Nanobody mutations against a Mesorhizobium four helix bundle protein

The surface covered by this nanobody (VHH) was a largely helical face of a four helix bundle protein from Mesorhizobium, where aromatic and aliphatic side chains lay among small alanines and several polar groups. All structures and outcomes here were computed, so every change in binding is a prediction rather than a measurement.

Target sequence: MWFLLTSIKLAFPKMEQYALADQLRRSSKGICANLAEGFAKQTHSKPEFARFISMAMGSCSEVETWISYAFDLGYISQTQHDDWLRSYAHIYGMLINLREKLK

Starting nanobody sequence: QVQLQESGGGSVQAGGSLTLSCAASGYNAIIIIMGWFRQAPGKENEGVAAISTITDTTTYADSVKGRFTISRDNAKDTVYLRMNSLKPEDTAIYYCASLTLLRSPREFSDYWGQGTQVTVSS

Predicted starting complex, target first:
Amino acid sequence: MWFLLTSIKLAFPKMEQYALADQLRRSSKGICANLAEGFAKQTHSKPEFARFISMAMGSCSEVETWISYAFDLGYISQTQHDDWLRSYAHIYGMLINLREKLK
Amino acid sequence: QVQLQESGGGSVQAGGSLTLSCAASGYNAIIIIMGWFRQAPGKENEGVAAISTITDTTTYADSVKGRFTISRDNAKDTVYLRMNSLKPEDTAIYYCASLTLLRSPREFSDYWGQGTQVTVSS
Repeated sequence: MWFLLTSIKLAFPKMEQYALADQLRRSSKGICANLAEGFAKQTHSKPEFARFISMAMGSCSEVETWISYAFDLGYISQTQHDDWLRSYAHIYGMLINLREKLK
Repeated sequence: QVQLQESGGGSVQAGGSLTLSCAASGYNAIIIIMGWFRQAPGKENEGVAAISTITDTTTYADSVKGRFTISRDNAKDTVYLRMNSLKPEDTAIYYCASLTLLRSPREFSDYWGQGTQVTVSS
């Protein structure tokens, strides 16, 4: 489940939990949005595709930041935190490799 | 491995419509992005539209915005390009392509179809 947080279903009881879940969802969707735009530009400019991959990596780091906040505030369990961080660390590493193939 | 099969190309008068299809099949792979590219005679290959199979996020080239729509069938690994208000400058070979996550080795790879001709007469 690589993009679990792109369609997060809110079970959070407090208003600030909705805002945080919304940030997680938006940042996760940013990964795919940047990849789609960069992919469409690849035959025109490989450096341009690489820049969109870098922006997707930025979205990935943003998701990791929001996961850390959710855990520190007690909104997600240690198991969710560890699972989600591992998934996005994996995505980040594969984005590095994809960008390297464009050099 | 992933295989991509385009269909739906043909000839149409200016102002007309066509819908292209791209059927994807693969083993041990997850398609992340599907896109359409085109190459007109004497021109460079250019991206036309792309869609995320995860989020349904779409992007379009400026030259086709408002006229072309990319979509997909959730029940199949099939992507469509609905082309309306076609112009002679839309004449090209249209290629389907994918950005795909392989399971072994774990990496992104791209796959391309063989292309389908679209011809728009004035």

Residues are numbered sequentially along each chain, not by an antibody scheme. At the start, the nanobody's CDR2 lay along the target's Lys29 to Glu37 stretch, while CDR3 reached from His90 to Lys101. Side chains from CDR1, CDR3 and the framework met at the target's Phe39. All mutations were in the nanobody, and each trial was built on and compared with the best design so far.

Trial 1 changed Ile33 to Val and Ile54 to Ser, and predicted affinity was lower. In CDR1, Val33 kept the isoleucine's contacts with the target's Leu35, Ala36 and Phe39. In CDR2, Ser54 only grazed the target's Phe3 and Cys32, which Ile54 had packed against, and neighbouring Thr55 lost contacts too. A small polar group on a nonpolar patch was the likelier cause, and the starting design stayed.

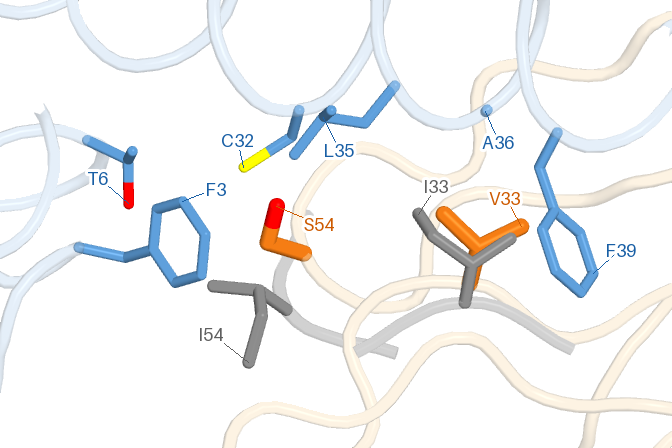
Ile33 to Val and Ile54 to Ser near the target's Phe3, Cys32, Leu35 and Phe39, with old side chains gray, new ones orange and target residues blue. Dashes in these pictures mark polar contacts in a single prediction; the text goes by what most predictions agree on, which may be fewer bonds.

Trial 2 combined Thr55 to Glu, Thr59 to Ser and Ala97 to Val, and scored far below the starting design. No reliable binding pose emerged. Thr55 had rested on the target's Thr6, Lys29 and Cys32, Thr59 on Ala36 and Glu37, and Ala97 on Phe39. Added charge, a lost methyl group or extra bulk could each have disturbed those fits.

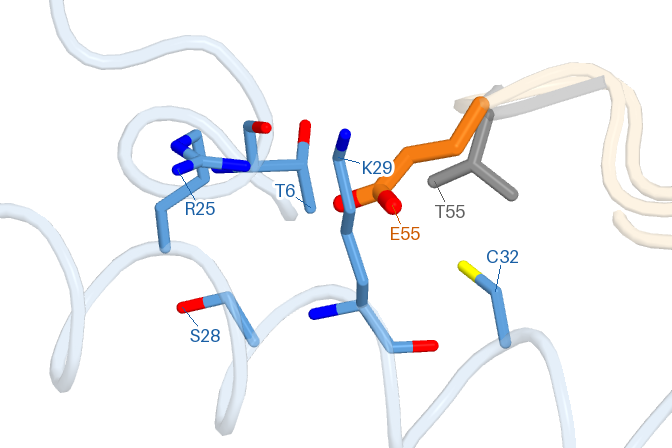
Thr55 to Glu, laid onto the earlier design's pose, near the target's Thr6, Lys29 and Cys32.

In trial 3, Thr55 to Val and Arg106 to Asp were together predicted to be beneficial. Val55 stayed against the target's Thr6 and Lys29, though not Cys32, with a methyl group replacing the hydroxyl. In CDR3, Asp106 hydrogen bonded to the target's His90 as the arginine had, and also packed against it. A short carboxylate may have suited the histidine better than a long cation, but neither mutation was tested alone. Both were carried forward.

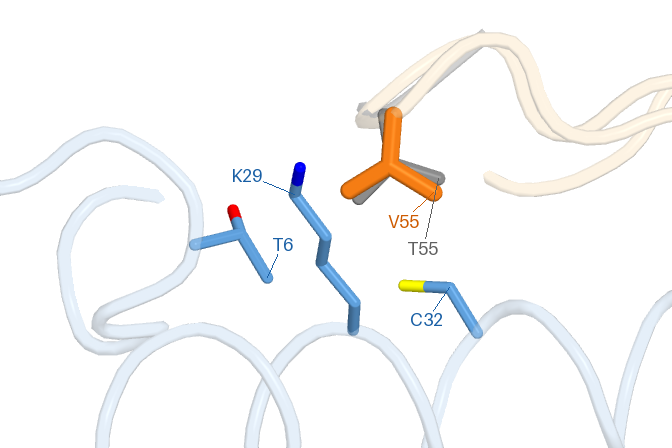
Thr55 to Val beside the target's Thr6, Lys29 and Cys32.

Trial 4 made Ile32 to Leu in CDR1 and Asp56 to Gly in CDR2, a pair expected to hurt binding. Neither position touched the target steadily, before or after, but the nanobody's Ile54 lost its contact with the target's Cys32. The effect may have come indirectly, through loop shape, and the pair was dropped.

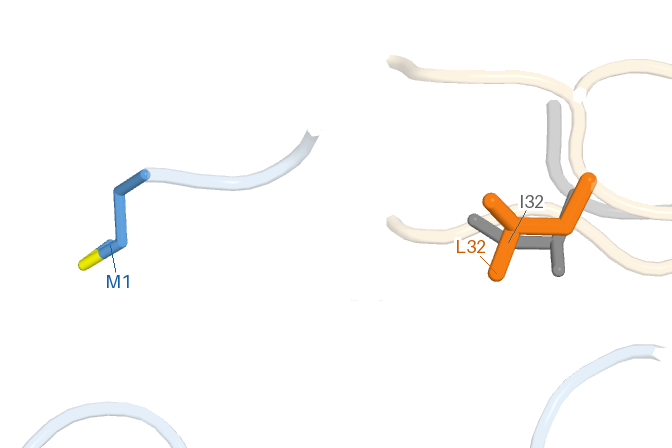
Ile32 to Leu near the target's Met1.

With Ala50 to Leu and Ser98 to Ala in trial 5, predicted affinity was much lower. The model could not place the nanobody with confidence. Ala50 had sat at the edge of contact with the target's Ala36 and Ala40, and Ser98 had just brushed Phe39. Leucine may have been too large for the gap facing the helix, although the lost serine hydroxyl could also have mattered.

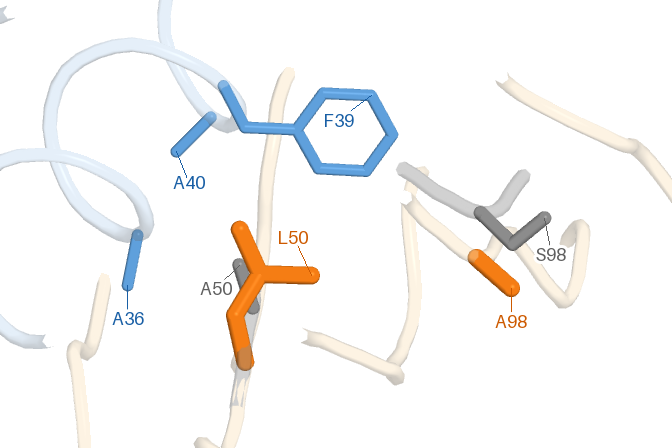
Ala50 to Leu and Ser98 to Ala by the target's Ala36, Phe39 and Ala40.

Trial 6 introduced Gly35 to Leu, Asp106 to Tyr and Phe108 to Leu, and was predicted to be strongly deleterious, with no dependable pose. Gly35 had lain just off the target's Phe39, and Asp106 had bonded to His90. Phe108 had spread its ring over the target's Met94, Leu95 and Leu98 while its backbone bonded to Lys101. Leucine would probably cover less of that hydrophobic patch, but the three effects could not be separated.

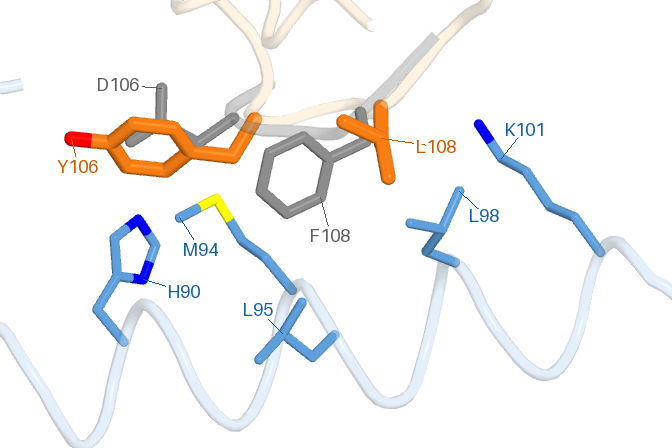
Phe108 to Leu and Asp106 to Tyr, laid onto the earlier design's pose, near the target's His90, Met94, Leu95, Leu98 and Lys101.

Trial 7, Ile54 to Phe with Leu99 to Phe, scored below the best design so far. Phe54 lay against the target's Phe3, whereas the isoleucine had been on Cys32. In CDR3, Phe99 added the target's Leu35 to the leucine's contacts with Phe39 and Leu98, but the backbone bond from the nanobody's Phe108 to Lys101 disappeared. The larger rings may have gained contact by nudging the loops out of place.

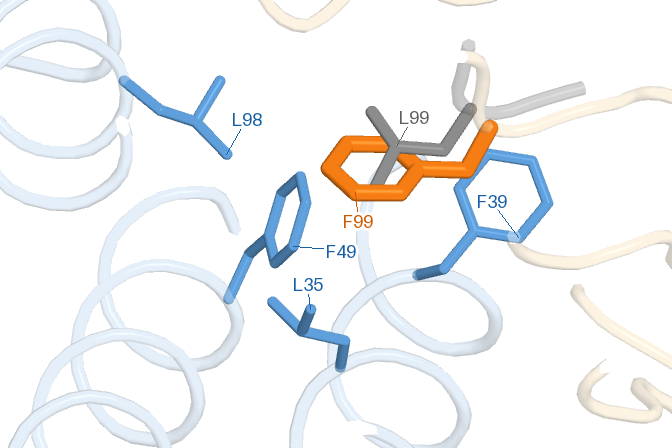
Leu99 to Phe among the target's Leu35, Phe39, Phe49 and Leu98.

Ile33 to Phe and Ile54 to Val, in trial 8, were expected to hurt considerably. The resulting pose was too uncertain to interpret. Ile33 had fitted against the target's Leu35, Ala36 and Phe39, where a rigid ring may have been awkward, and valine would have had less reach than Ile54 toward the target's Cys32.

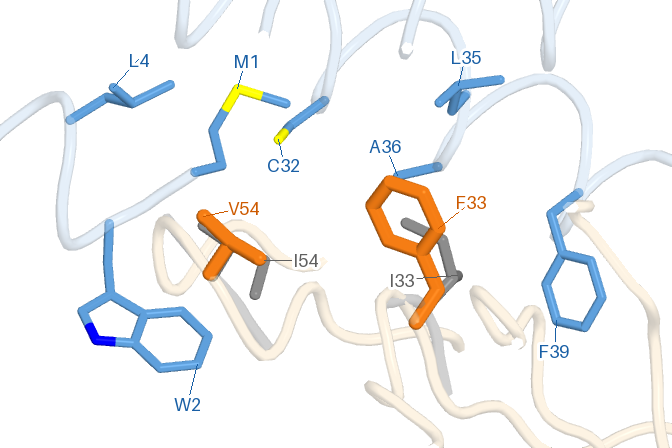
Ile33 to Phe and Ile54 to Val near the target's Cys32, Leu35, Ala36 and Phe39.

Trial 9 changed Ile30 to Trp, Thr57 to Trp and Ser98 to Phe, and predicted affinity came out lower. Trp30 reached the target's Trp2 and Thr6 from a position that by then had no steady contact. Trp57 extended from the target's Ala33 to Ala36 and Glu37, while Phe98 still only skimmed Phe39. However, framework Asn45 lost a hydrogen bond to the target's Thr43, Thr59 left Glu37, and Leu99 left Leu98. The new packing apparently did not make up for what was lost.

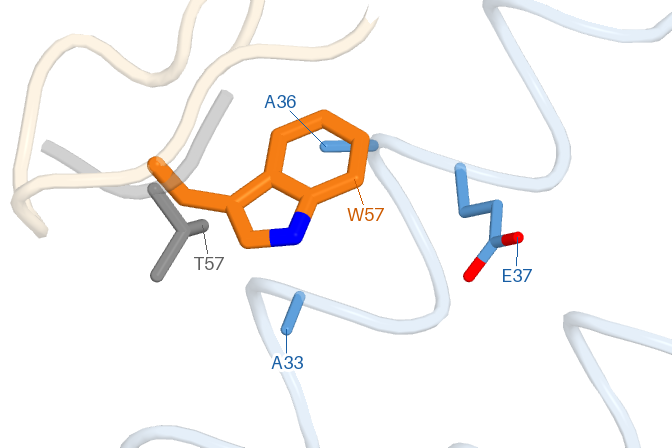
Thr57 to Trp over the target's Ala33, Ala36 and Glu37.

The mutations of trial 10, Gly35 to Phe, Ile54 to Thr and Leu101 to Ile, were predicted to be deleterious as a set. Phe35 packed against the target's Ala36 and Phe39, but the nanobody's Ile33 came off Phe39 and Asn45 again lost a bond to Thr43. Thr54 traded the target's Cys32 for Phe3, and Ile101 kept Met94 while moving from Phe3 to Trp2. A side chain at position 35 seemed to compete with existing contacts around Phe39.

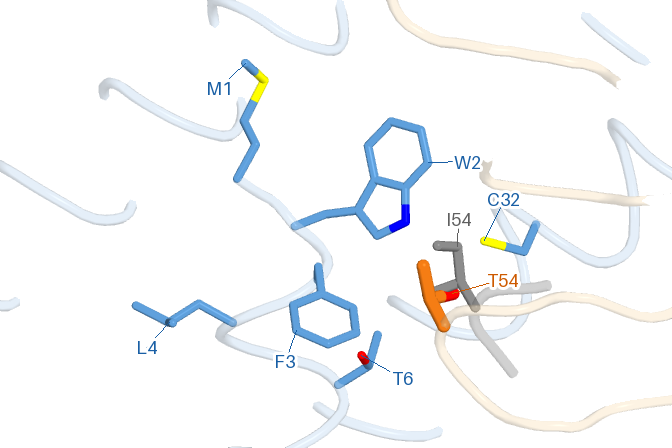
Ile54 to Thr near the target's Trp2, Phe3, Thr6 and Cys32.

Trial 11 made three CDR3 mutations, Leu101 to Ile, Glu107 to Arg and Asp110 to Ile, and predicted affinity was higher. Ile101 kept the leucine's contacts with the target's Phe3 and Met94, and position 107 remained peripheral. Asp110 had hardly reached the target's Phe39 and Gln42, but Ile110 packed against Phe39. Nearby, the nanobody's Leu99 shifted from Leu98 to Leu35. Replacing a charge with a hydrocarbon beside an aromatic ring was a plausible, though unisolated, source of the gain. This became the best design so far.

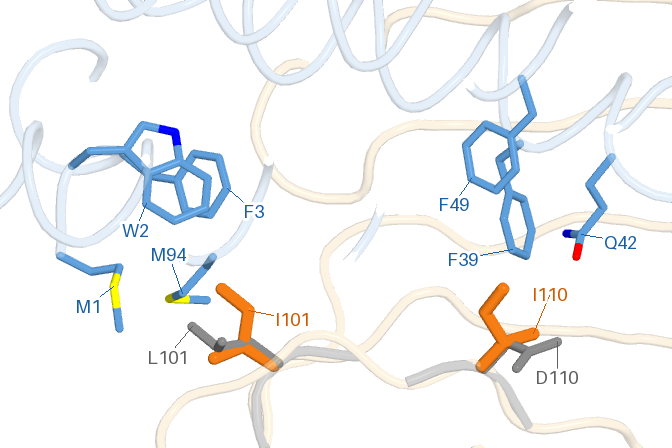
Leu101 to Ile and Asp110 to Ile with the target's Phe3, Phe39, Gln42 and Met94.

Trial 12 paired Val55 to Asn with Ser98 to Met and scored well below that design. Val55 had packed against the target's Thr6 and Lys29, whereas Asn55 only brushed Lys29, and Met98 added nothing at Phe39. The framework's Phe37 and Asn45 also loosened their hold on the target's Thr43. The polar amide may have matched the nonpolar parts of threonine and lysine poorly.

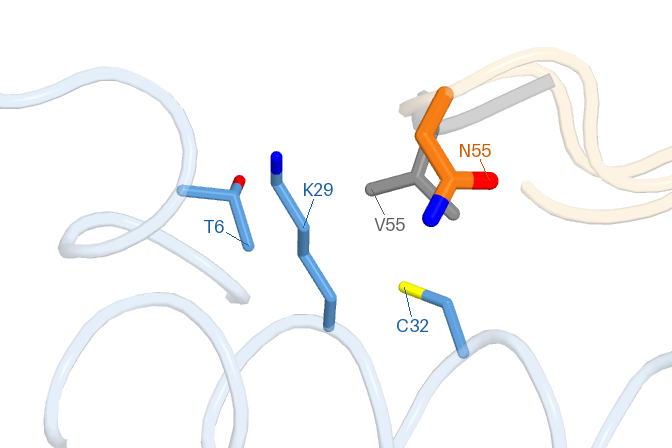
Val55 to Asn by the target's Thr6, Lys29 and Cys32.

In trial 13, Ile32 to Met and Gly35 to Leu gave a much lower predicted affinity, and no credible pose was found. Ile32 had by now settled against the target's Phe3, and Gly35 remained close to Phe39. Every variant that filled position 35 had fared worse, suggesting that the space was better left open, though each carried other mutations.

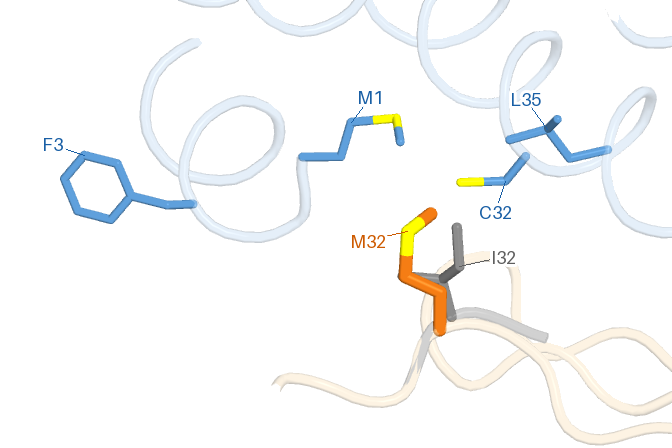
Ile32 to Met near the target's Phe3, Cys32 and Leu35.

Trial 14 brought Ile32 to Gln, Ala97 to Gly and Ile101 to Val, which were predicted to be neutral overall. Gln32 gave up the target's Phe3, Gly97 largely lost Phe39, and Val101 kept Met94 while exchanging Phe3 for Trp2. New contacts, from the nanobody's Val55 to Cys32, Leu99 to Leu98 and Trp112 to Gln42, may have compensated. The mutations were not kept.

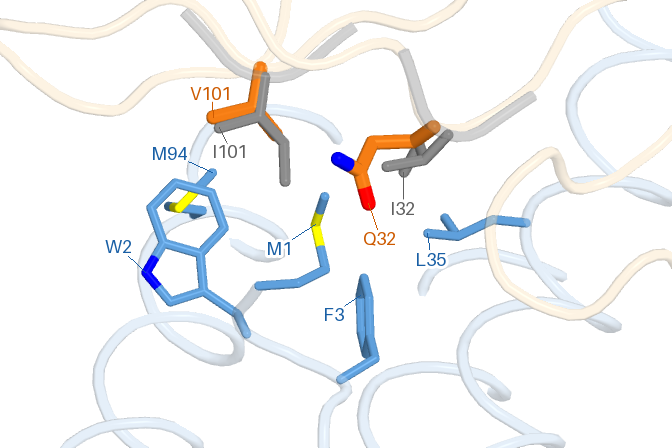
Ile101 to Val and Ile32 to Gln near the target's Trp2, Phe3 and Met94.

Ser52 to Lys and Ile110 to Asp made up trial 15, which was expected to hurt binding greatly. The complex could not be modelled reliably. The reversion removed the isoleucine that packed against the target's Phe39, but earlier designs had held a pose with Asp110. That cast suspicion on Lys52, a long charged side chain where serine had lightly touched the target's Cys32 and Ala36.

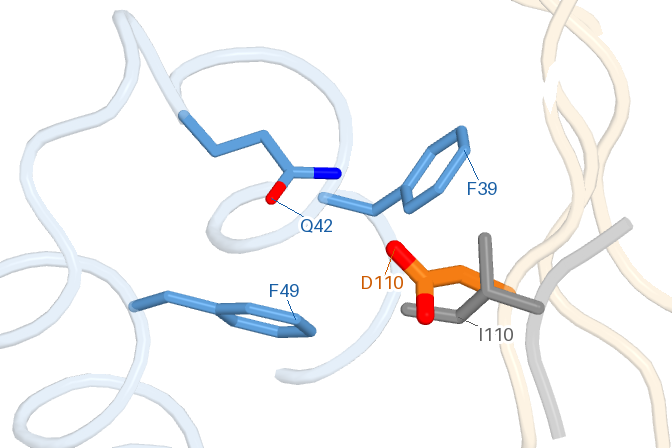
Ile110 to Asp beside the target's Phe39, Gln42 and Phe49.

Trial 16 changed Met34 to Trp and Arg107 to Phe, and scored about level with the best design so far. Position 34 made only glancing contact with the target's Phe39 either way, and Phe107 brushed Met94 and Lys101, hardly more than the arginine had. Both rings probably lay too far from the target to contribute, and neither was retained.

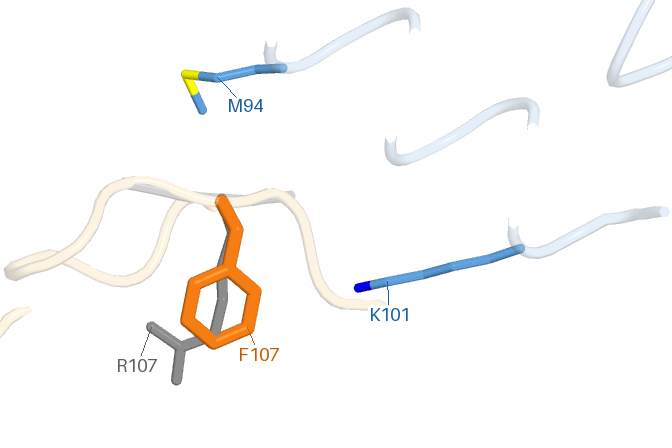
Arg107 to Phe near the target's Met94 and Lys101.

Trial 17 combined Leu99 to Phe, Asp106 to Ser and Arg107 to Gly, and was predicted to be highly deleterious. Phe99 added the target's Phe49 and Leu98 to Leu35 and Phe39, yet, as in trial 7, the nanobody's Phe108 lost its backbone bond to Lys101. Ser106 gave up the hydrogen bond and packing with the target's His90, while Gly107 stayed marginal. Wider hydrophobic contact seemed a poor exchange for these polar anchors.

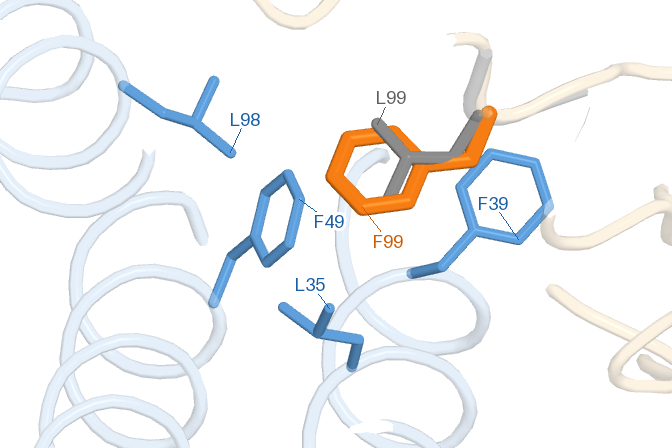
Leu99 to Phe against the target's Leu35, Phe39, Phe49 and Leu98.

For trial 18, with Ile33 to Phe, Ser52 to His and Ile110 to Val, predicted affinity was far lower. Phe33 added the target's Cys32 to the isoleucine's contacts, but the nanobody's Ile54 lost Cys32, Val55 lost Lys29, and Asn45 lost a bond to Thr43. His52 gained no packing, and the shorter Val110 fell away from Phe39. Arg107 also came near the target's like-charged Lys101. Bulk at positions 33 and 52 may have displaced CDR2.

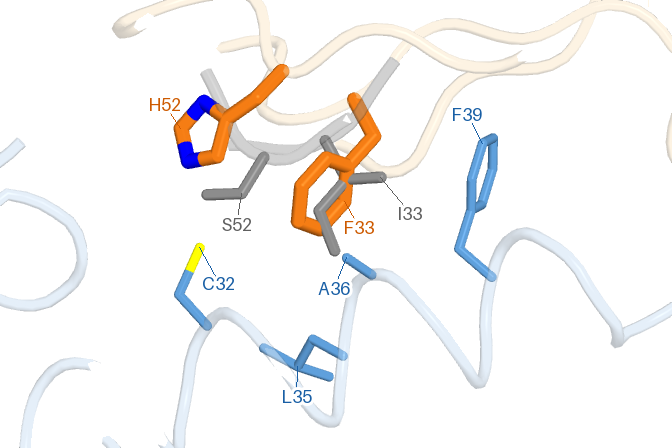
Ile33 to Phe and Ser52 to His near the target's Cys32, Leu35, Ala36 and Phe39.

Trial 19 changed Ile54 to Arg, Val55 to Thr and Leu99 to Gly, and scored far below the best design so far, without a trustworthy pose. Thr55 had been tolerated in the starting design, so the other mutations were likelier causes. Arg54 brought charge to the site facing the target's Phe3 and Cys32, and Gly99 removed the side chain covering Leu35 and Phe39.

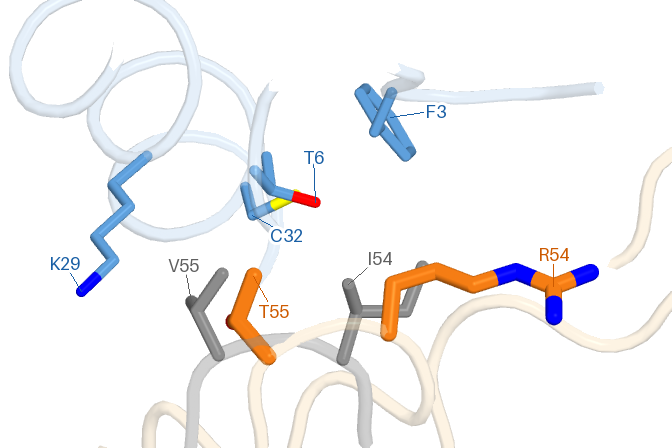
Ile54 to Arg and Val55 to Thr by the target's Phe3, Thr6, Lys29 and Cys32.

The best design overall came from trial 11 and carried Thr55 to Val, Leu101 to Ile, Arg106 to Asp, Glu107 to Arg and Asp110 to Ile. Its predicted affinity was much higher than that of the start, with moderate confidence in the modelled interface.

Final nanobody sequence: QVQLQESGGGSVQAGGSLTLSCAASGYNAIIIIMGWFRQAPGKENEGVAAISTIVDTTTYADSVKGRFTISRDNAKDTVYLRMNSLKPEDTAIYYCASLTILRSPDRFSIYWGQGTQVTVSS

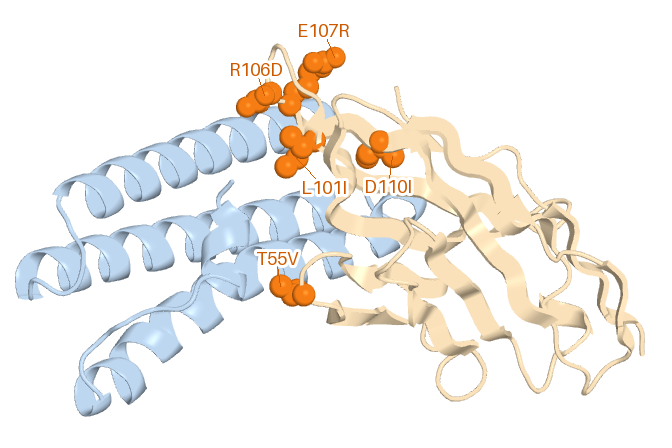
The whole final complex, with the target pale blue, the nanobody pale orange and side chains that differ from the start as orange spheres.

The predictions favored close-fitting hydrophobic cover of the target's Phe39, supplied by the nanobody's Ile33, Phe37, Ala97, Leu99 and Ile110. They also favored aliphatic side chains at nanobody positions 54 and 55, with isoleucine on the target's Phe3 and Cys32 and valine on Thr6 and Lys29. The target's Met94 was covered by an aliphatic residue at 101 and by the ring of Phe108, which also spanned Leu95 and Leu98. The best design held these patches with hydrogen bonds from Asp106 to the target's His90, Asn45 to Thr43, and the Phe108 backbone to Lys101.

Because mutations always came in groups, preferences at single positions remained inferences. On that footing, the predictions favored keeping nanobody positions 35, 50 and 52 small, and avoiding aromatic rings at 33 and 99, replacements for Ile54, and polar or charged groups at 55. Extra bulk tended to score poorly wherever it came at the cost of existing packing or hydrogen bonds.